Designing a minibinder for a Rhodocyclales dioxygenase

A proline, flanked by a glycine and two aromatic residues, marks a loop-rich site on our target, an intradiol ring-cleavage dioxygenase domain-containing protein from Rhodocyclales. A 69-residue minibinder meets it with its first and third helices. Every structure and binding effect discussed here is computed, not measured.

Target sequence: MTDRRTLLAAGAGLLLGGLPARALARSAALNCGPTGSATAGPFYVANSPSTMEINLLRAAGTPLRVSGRVLGGRNGDSALAGARIELWHADAEGRYHPEDNGDISAYRPDEINLRGQVVADAEGRFAFTSIVPGHYGNRRRHLHWRLVADGHRALVTQTYWLDERGGSMERSDPVDRNPEDCRWLDFRRADGGVTGEVVFVLRPLA

Starting binder: DEDDEDLERFLKKMVRPAIKFIQNSPYSTKSMQKLANKYKKAIDESGYDELLKIYDELDKLINEIVDKQ

Co-folded model of the target and the binder:
């Protein structure tokens, strides 16, 4: 909960002894309604590796940890144990591995990077470790997600870096132009990289 | 304008792989294939507004295909 981006060397107590209001911060995903959908895009590959560490080829980049919960039920507050979460994203230069689609069985292991899947625990929690994506063309920095859980509609969506909100990359990005607040994630520096949290809320089936 | 041409180039960069996705997927219907072929022929003559509309429709088809996986 402590915000480390603004620590000052001169002993300012704003962020150190008395935490700033923003450093007592909550995830941008707090109090979210059902998560909005967005395109999978053309580079989804089915049956990606079952692993939380998805920088399989050790590509260079800023370390990323993203964790979260999958919720659902009538009121959007029930943990969805066993939900499957797929994540894929571009490398630090904005390229996908591969820039193609289909099923994992069509590719050699040295063609696959920065995509994987995990299963949520009893409290609906999950995590991934990877690297921070670059920009694919004019797209703002983003992560692609697919979530599937029993009794719920499958969700395909995208999440974004909060620090790009309102900036030039958002203005020039024609895709998913008005995502709700909870899909803008507050990635903060931690352990030589960045960490962020997300809450996904799936819609129950009729 | 100069900005419009840059955005058109970028949209074509997104639209082409989207068309390939639909053309190559075993989960595409004949209707989807016909629509993708139609848009492939239209890309070079399409301006920004038309390209964005094309991409939005292709995005919906991609998500329908992904839902079958």
């Amino acid at each position: 909960m402590t915000d480390r981006r603004t620590l000052l060397a001169a002993g300012a107590g704003l962020l150190l002894g008395g935490l700033p209001a923003r450093a007592l911060a909550r995830s941008a995903a707090l109090n979210c309604g059902p998560t909005g959908s967005a395109t999978a895009g053309p580079f989804y590959v089915a049956n990606s590796p079952s692993t939380m560490e998805i920088n399989l080829l050790r590509a260079a980049g800023t370390p990323l940890r993203v964790s979260g919960r999958v919720l659902g039920g009538r009121n959007g507050d029930s943990a969805l144990a066993g939900a499957r979460i797929e994540l894929w994203h571009a490398d630090a230069e904005g390229r996908y591995h591969p820039e193609d689609n289909g099923d994992i069985s069509a590719y050699r292991p040295d063609e696959i990077n920065l995509r994987g899947q995990v299963v949520a625990d009893a409290e609906g929690r999950f995590a991934f470790t990877s690297i921070v994506p670059g920009h694919y063309g004019n797209r703002r920095r983003h992560l692609h997600w697919r979530l599937v859980a029993d009794g719920h509609r499958a969700l395909v969506t995208q999440t974004y870096w909060l620090d790009e909100r309102g900036g030039s990359m958002e203005r020039s990005d024609p895709v998913d132009r008005n995502p709700e607040d909870c899909r803008w994630l507050d990635f903060r520096r931690a352990d030589g990289g960045v960490t962020g949290e997300v809450v996904f809320v799936l819609r129950p089936l009729a | 304008d100069e900005d419009d041409e840059d955005l058109e180039r970028f949209l074509k960069k997104m639209v082409r792989p989207a068309i390939k996705f639909i053309q190559n997927s075993p989960y595409s219907t004949k209707s989807m294939q016909k629509l993708a072929n139609k848009y492939k022929k239209a890309i070079d003559e399409s301006g920004y507004d038309e390209l964005l509309k094309i991409y939005d429709e292709l995005d919906k088809l991609i998500n329908e295909i992904v839902d079958k996986q």

Each candidate makes replacements in the incumbent, the best binder so far, and is compared with it.

Problem. How does L7I/Q33L alter the interaction?

Solution. It is predicted to enhance it, and this candidate becomes the incumbent. In the first helix, L7 lies against target N138, whereas the branched I7 meets S172 and P174. Binder Y55 also gains contact with target V175. Position 33, in the second helix, makes no lasting contact either way. Better packing is plausible, but neither replacement is tested alone.

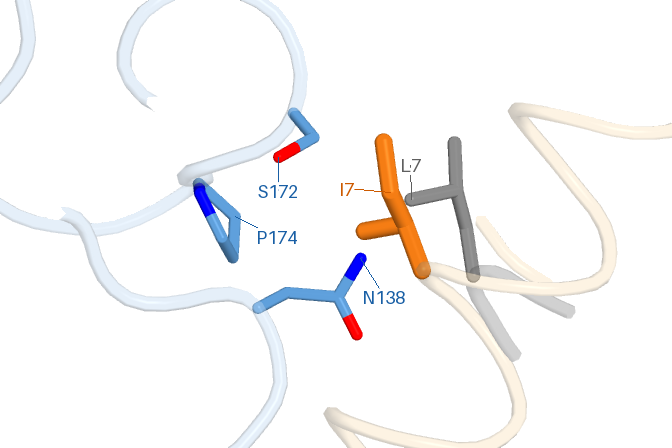
L7I beside target N138, S172 and P174, with the old side chain gray, the new one orange and target residues blue. Each close-up shows one of several predicted models, with close polar atoms joined by dashes; only those that persist from model to model count as bonds in the text.

Problem. Should we worry about A18R/F21Y?

Solution. Yes, predicted binding worsens greatly. In the first helix, R18 presses on target P42, which alanine only grazed. Y21 keeps the phenylalanine's contact with target N101 but loses P42, and binder I7 and F10 lose target P174. The added bulk and polarity may displace the helix.

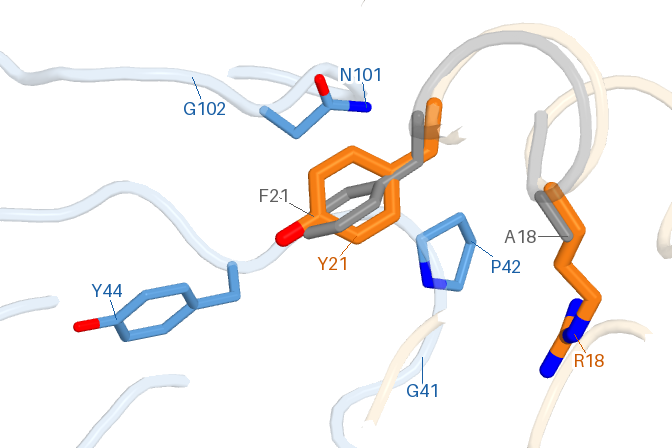
F21Y and A18R with target G41, P42, Y44, N101 and G102.

Problem. What is the verdict on L11V/K13R/Q69R?

Solution. Strongly unfavorable, by prediction. The shorter V11 loses target P174. R13, where lysine had no stable partner, hydrogen-bonds to target G94 and Y136. Terminal R69 trades target Y44 for A46 and a salt bridge with D103. Meanwhile binder I7 loses target S172 and P174, and F10 loses Y136. The new polar links apparently cannot repay the disturbed packing.

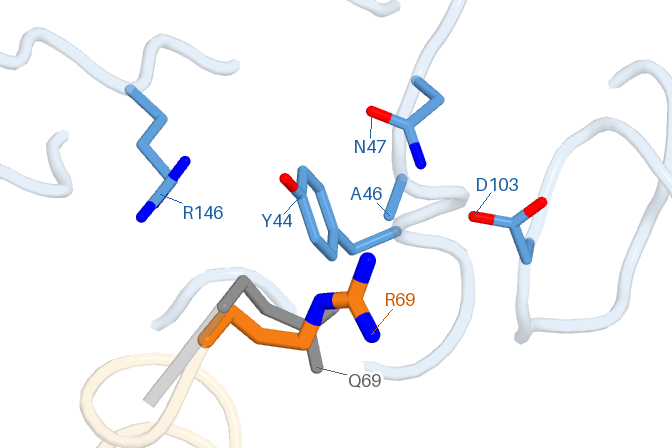
Q69R with target Y44, A46, N47, D103 and R146.

Problem. What does D6K/R16K/D59G do to the interaction?

Solution. The modelled interaction strengthens, giving a new incumbent. In the first helix, position 6 still only brushes target N138, and 16 has no regular partner. In the third, D59 touches and hydrogen-bonds to target T39; G59 bonds to it through the backbone. Binder L52 gains target P174, and V66 gains R146. The helix may sit closer, though the three replacements share the credit.

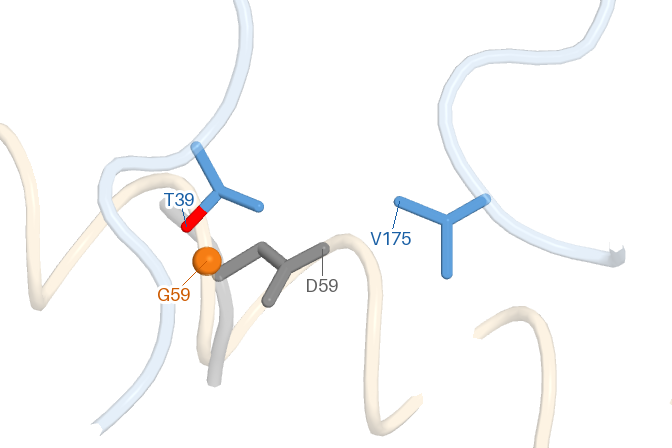
D59G with target T39 and V175.

Problem. Is N63I/Q69L cause for concern?

Solution. Yes, binding is expected to be far weaker, and no reliable bound arrangement emerges. The incumbent's N63, in the third helix, hydrogen-bonds to the backbone of target A38 and A40 while resting against T39 and V156. Isoleucine's side chain cannot make such bonds, a likely cost, although replacing Q69 beside target Y44 may contribute.

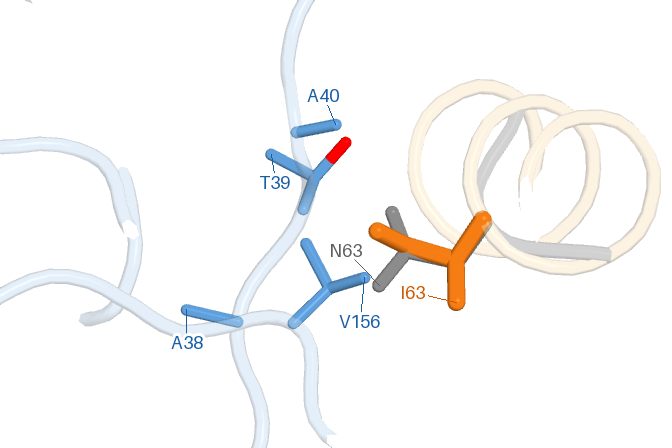
N63I, superimposed on the incumbent's pose, with target A38, T39, A40 and V156.

Problem. How should we judge G59A/N63R?

Solution. As very unfavorable for predicted binding, with the binder's placement uncertain. Alanine adds a methyl group where G59 approaches target T39. Arginine can donate hydrogen bonds, but is probably too long to reach the target backbone as N63 does.

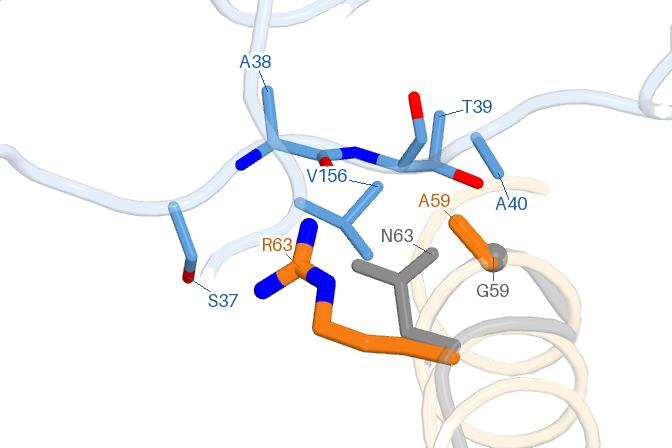
N63R and G59A, overlaid on the incumbent's pose, with target S37, A38, T39, A40 and V156.

Problem. How does P17I/N63P/D67S affect the interaction?

Solution. The computed interaction is greatly diminished, leaving no trustworthy model of the complex. Binder P17 had rested on target P42, and D67 had only skimmed R146, A154 and V156. Proline at 63 removes the side-chain amide and probably distorts the third helix, making it the leading suspect.

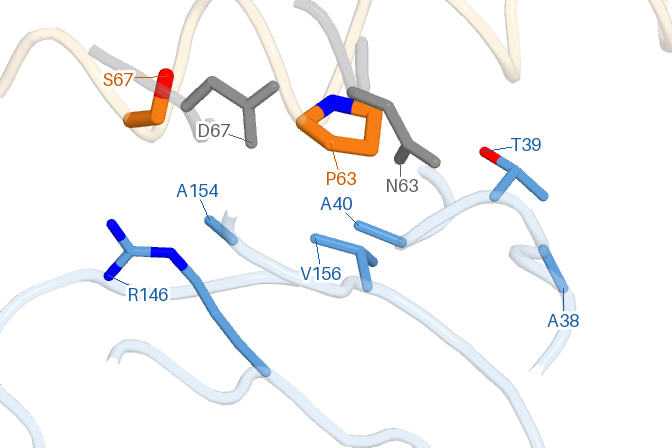
N63P and D67S, placed on the incumbent's pose, with target A38, T39, A40, R146, A154 and V156.

Problem. Might K16A/G59Q spoil binding?

Solution. No, predicted binding is about the same, so the incumbent stays. Position 16 remains away from the target. Q59 leans on target T39 in place of glycine's backbone hydrogen bond, while binder L52, Y55 and V66 lose target P174, V175 and R146, respectively. Position 59 thus has room for more than glycine, which points to N63R as the likelier trouble in G59A/N63R.

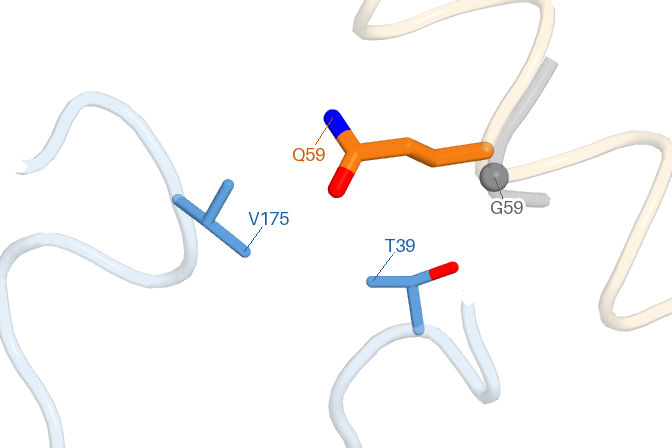
G59Q with target T39 and V175.

Problem. Where do we stand on F10I/I62V?

Solution. Predicted binding is much weaker. In the first helix, the ring of F10 spans target Y136, G137, N138, R139 and P174; isoleucine retains only G137. In the third, I62 covers target G41, which valine hardly reaches. Both replacements shrink the hydrophobic contact, and either could account for the loss.

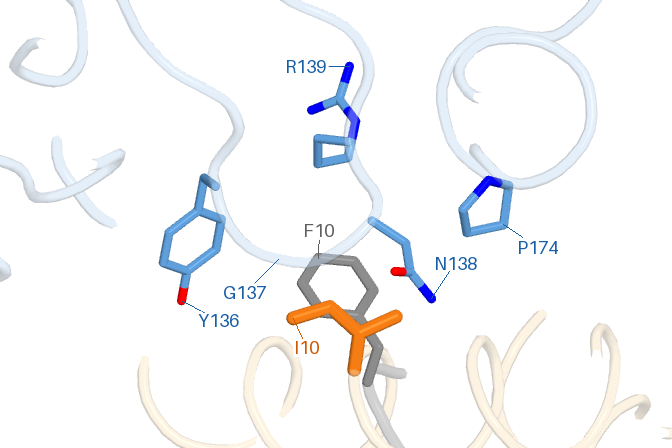
F10I with target Y136, G137, N138, R139 and P174.

Problem. What becomes of the interaction with N63S/Q69E?

Solution. It is predicted to weaken sharply, and the binder finds no convincing position. Serine is polar, but probably too short to bridge the backbone of target A38 and A40. Glutamate also puts a charge where Q69 meets target Y44. Four different substitutes for N63 have now fared badly, though always alongside other replacements.

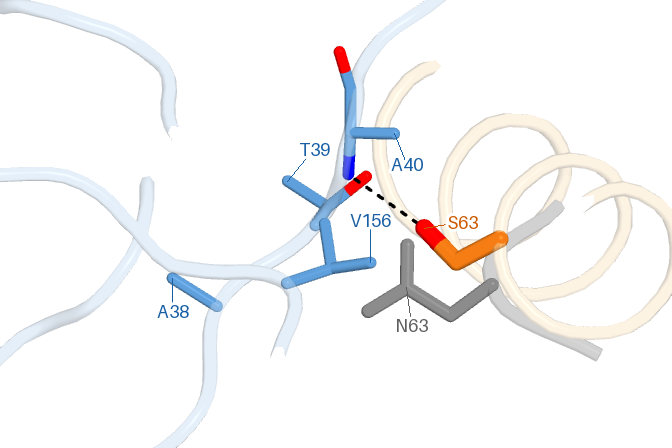
N63S with target A38, T39, A40 and V156.

Problem. Should F10M/V66K make us uneasy?

Solution. Yes, modelled binding falls steeply, with no dependable complex to inspect. Methionine is hydrophobic but lacks the flat face that F10 offers the target loop from Y136 to R139. Lysine brings positive charge to where the third helix's V66 meets target Y44 and R146, and may be repelled by that arginine.

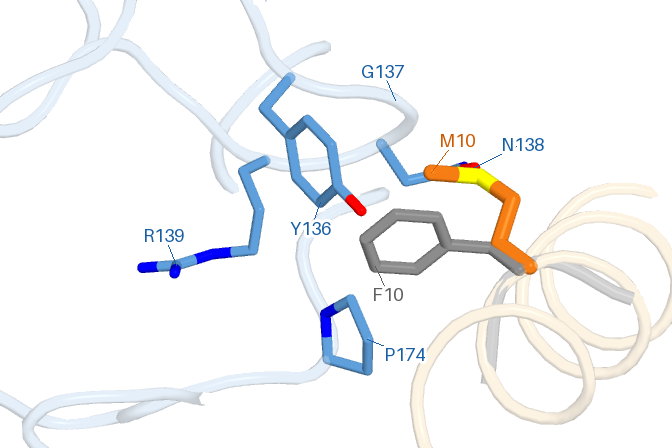
F10M, set onto the incumbent's pose, with target Y136, G137, N138, R139 and P174.

Problem. What is our verdict on P17A/L52E?

Solution. Favorable: predicted binding improves, and we carry both replacements forward. A17 keeps the proline's contact with target P42 and adds F43, and alanine generally suits a helix better. In the third helix, E52 gives up leucine's contact with target P174 to form a salt bridge with R177. Binder I7 also gains target N138. Either replacement, or both, may be responsible.

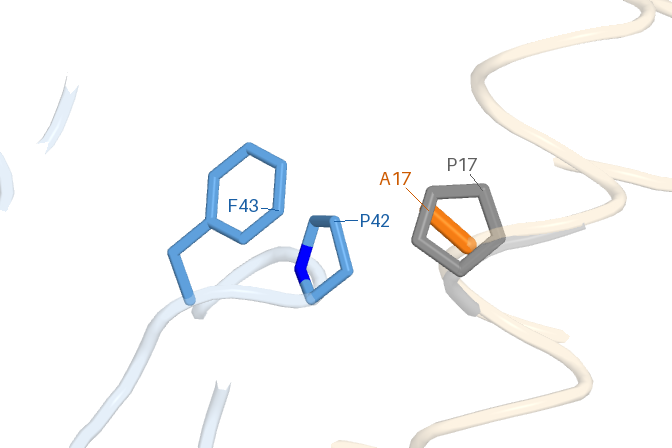
P17A with target P42 and F43.

Problem. How does I7V/Y48I change the interaction?

Solution. It leaves the predicted strength roughly unaltered, and the incumbent stands. V7 loses target P174 and only grazes N138 and S172. In the third helix, I48 forfeits the tyrosine's hydrogen bond to target R177. New contacts may compensate: binder E52 touches target P174, and the backbone of V66 hydrogen-bonds to R146.

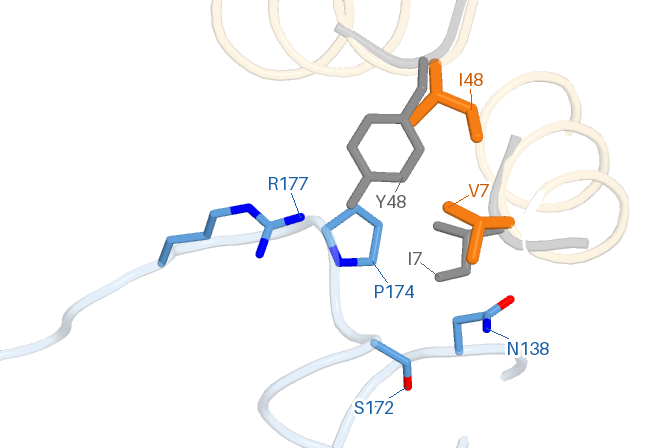
I7V and Y48I with target N138, S172, P174 and R177.

Problem. Need we fear V66D/D67I?

Solution. Yes, expected binding is far poorer, and the bound position is unresolved. V66 had nestled against target Y44 and R146, while D67 scarcely reached A154. Since both charges at 66 have accompanied large losses, the position probably needs a nonpolar side chain, though neither is tested alone.

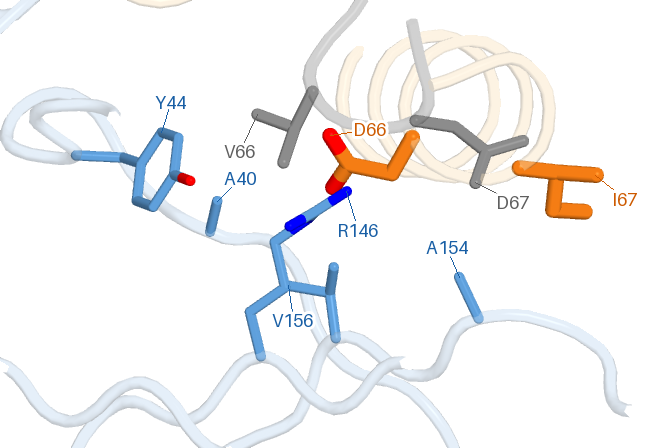
V66D and D67I with target A40, Y44, R146, A154 and V156.

Problem. What do we make of L11V/Y55L?

Solution. It is neutral for predicted binding and is not kept. This time V11 holds on to target P174, so it is unlikely to explain the L11V/K13R/Q69R loss by itself. L55 barely reaches target V175, which tyrosine contacted. Binder I7, A17 and Y48 also lose target P174, F43 and R177, respectively. The contacts do not explain why this costs so little.

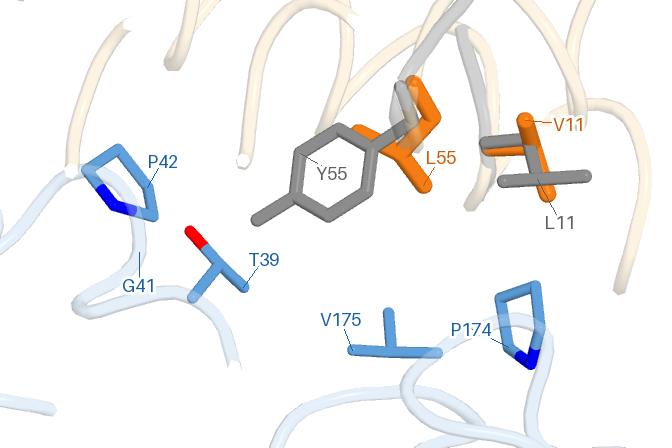
Y55L and L11V with target T39, G41, P42, P174 and V175.

The best design overall carries D6K/L7I/R16K/P17A/Q33L/L52E/D59G. It is predicted to bind far better than the starting binder, with a confidently modelled interface.

Final binder: DEDDEKIERFLKKMVKAAIKFIQNSPYSTKSMLKLANKYKKAIDESGYDELEKIYDELGKLINEIVDKQ

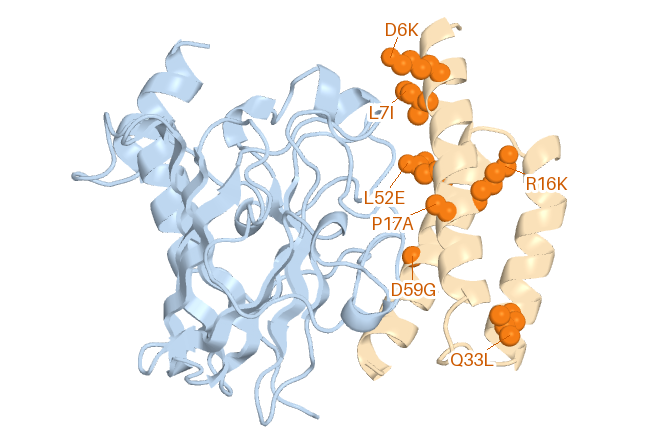
The final complex, with the target pale blue, the binder pale orange and side chains that differ from the start as orange spheres.

What does this target want? Bearing in mind that every replacement comes with others, the predictions favor asparagine at binder position 63, bonding to the backbone of target A38 and A40, and phenylalanine at 10, spread over target Y136 to R139 and P174. They favor nonpolar support from binder I62 over target G41, V66 against Y44 and R146, and F21 against P42 and N101. The best design also has a small A17 beside target P42 and F43, and salt bridges from binder E52 to target R177 and from K20 to D100.

Binder positions 7, 11, 16, 48, 55 and 59 appear more forgiving. The predictions argue against replacing N63, removing the ring at 10, placing a charge at 66, crowding target P42, or buying new polar contacts at the expense of existing packing.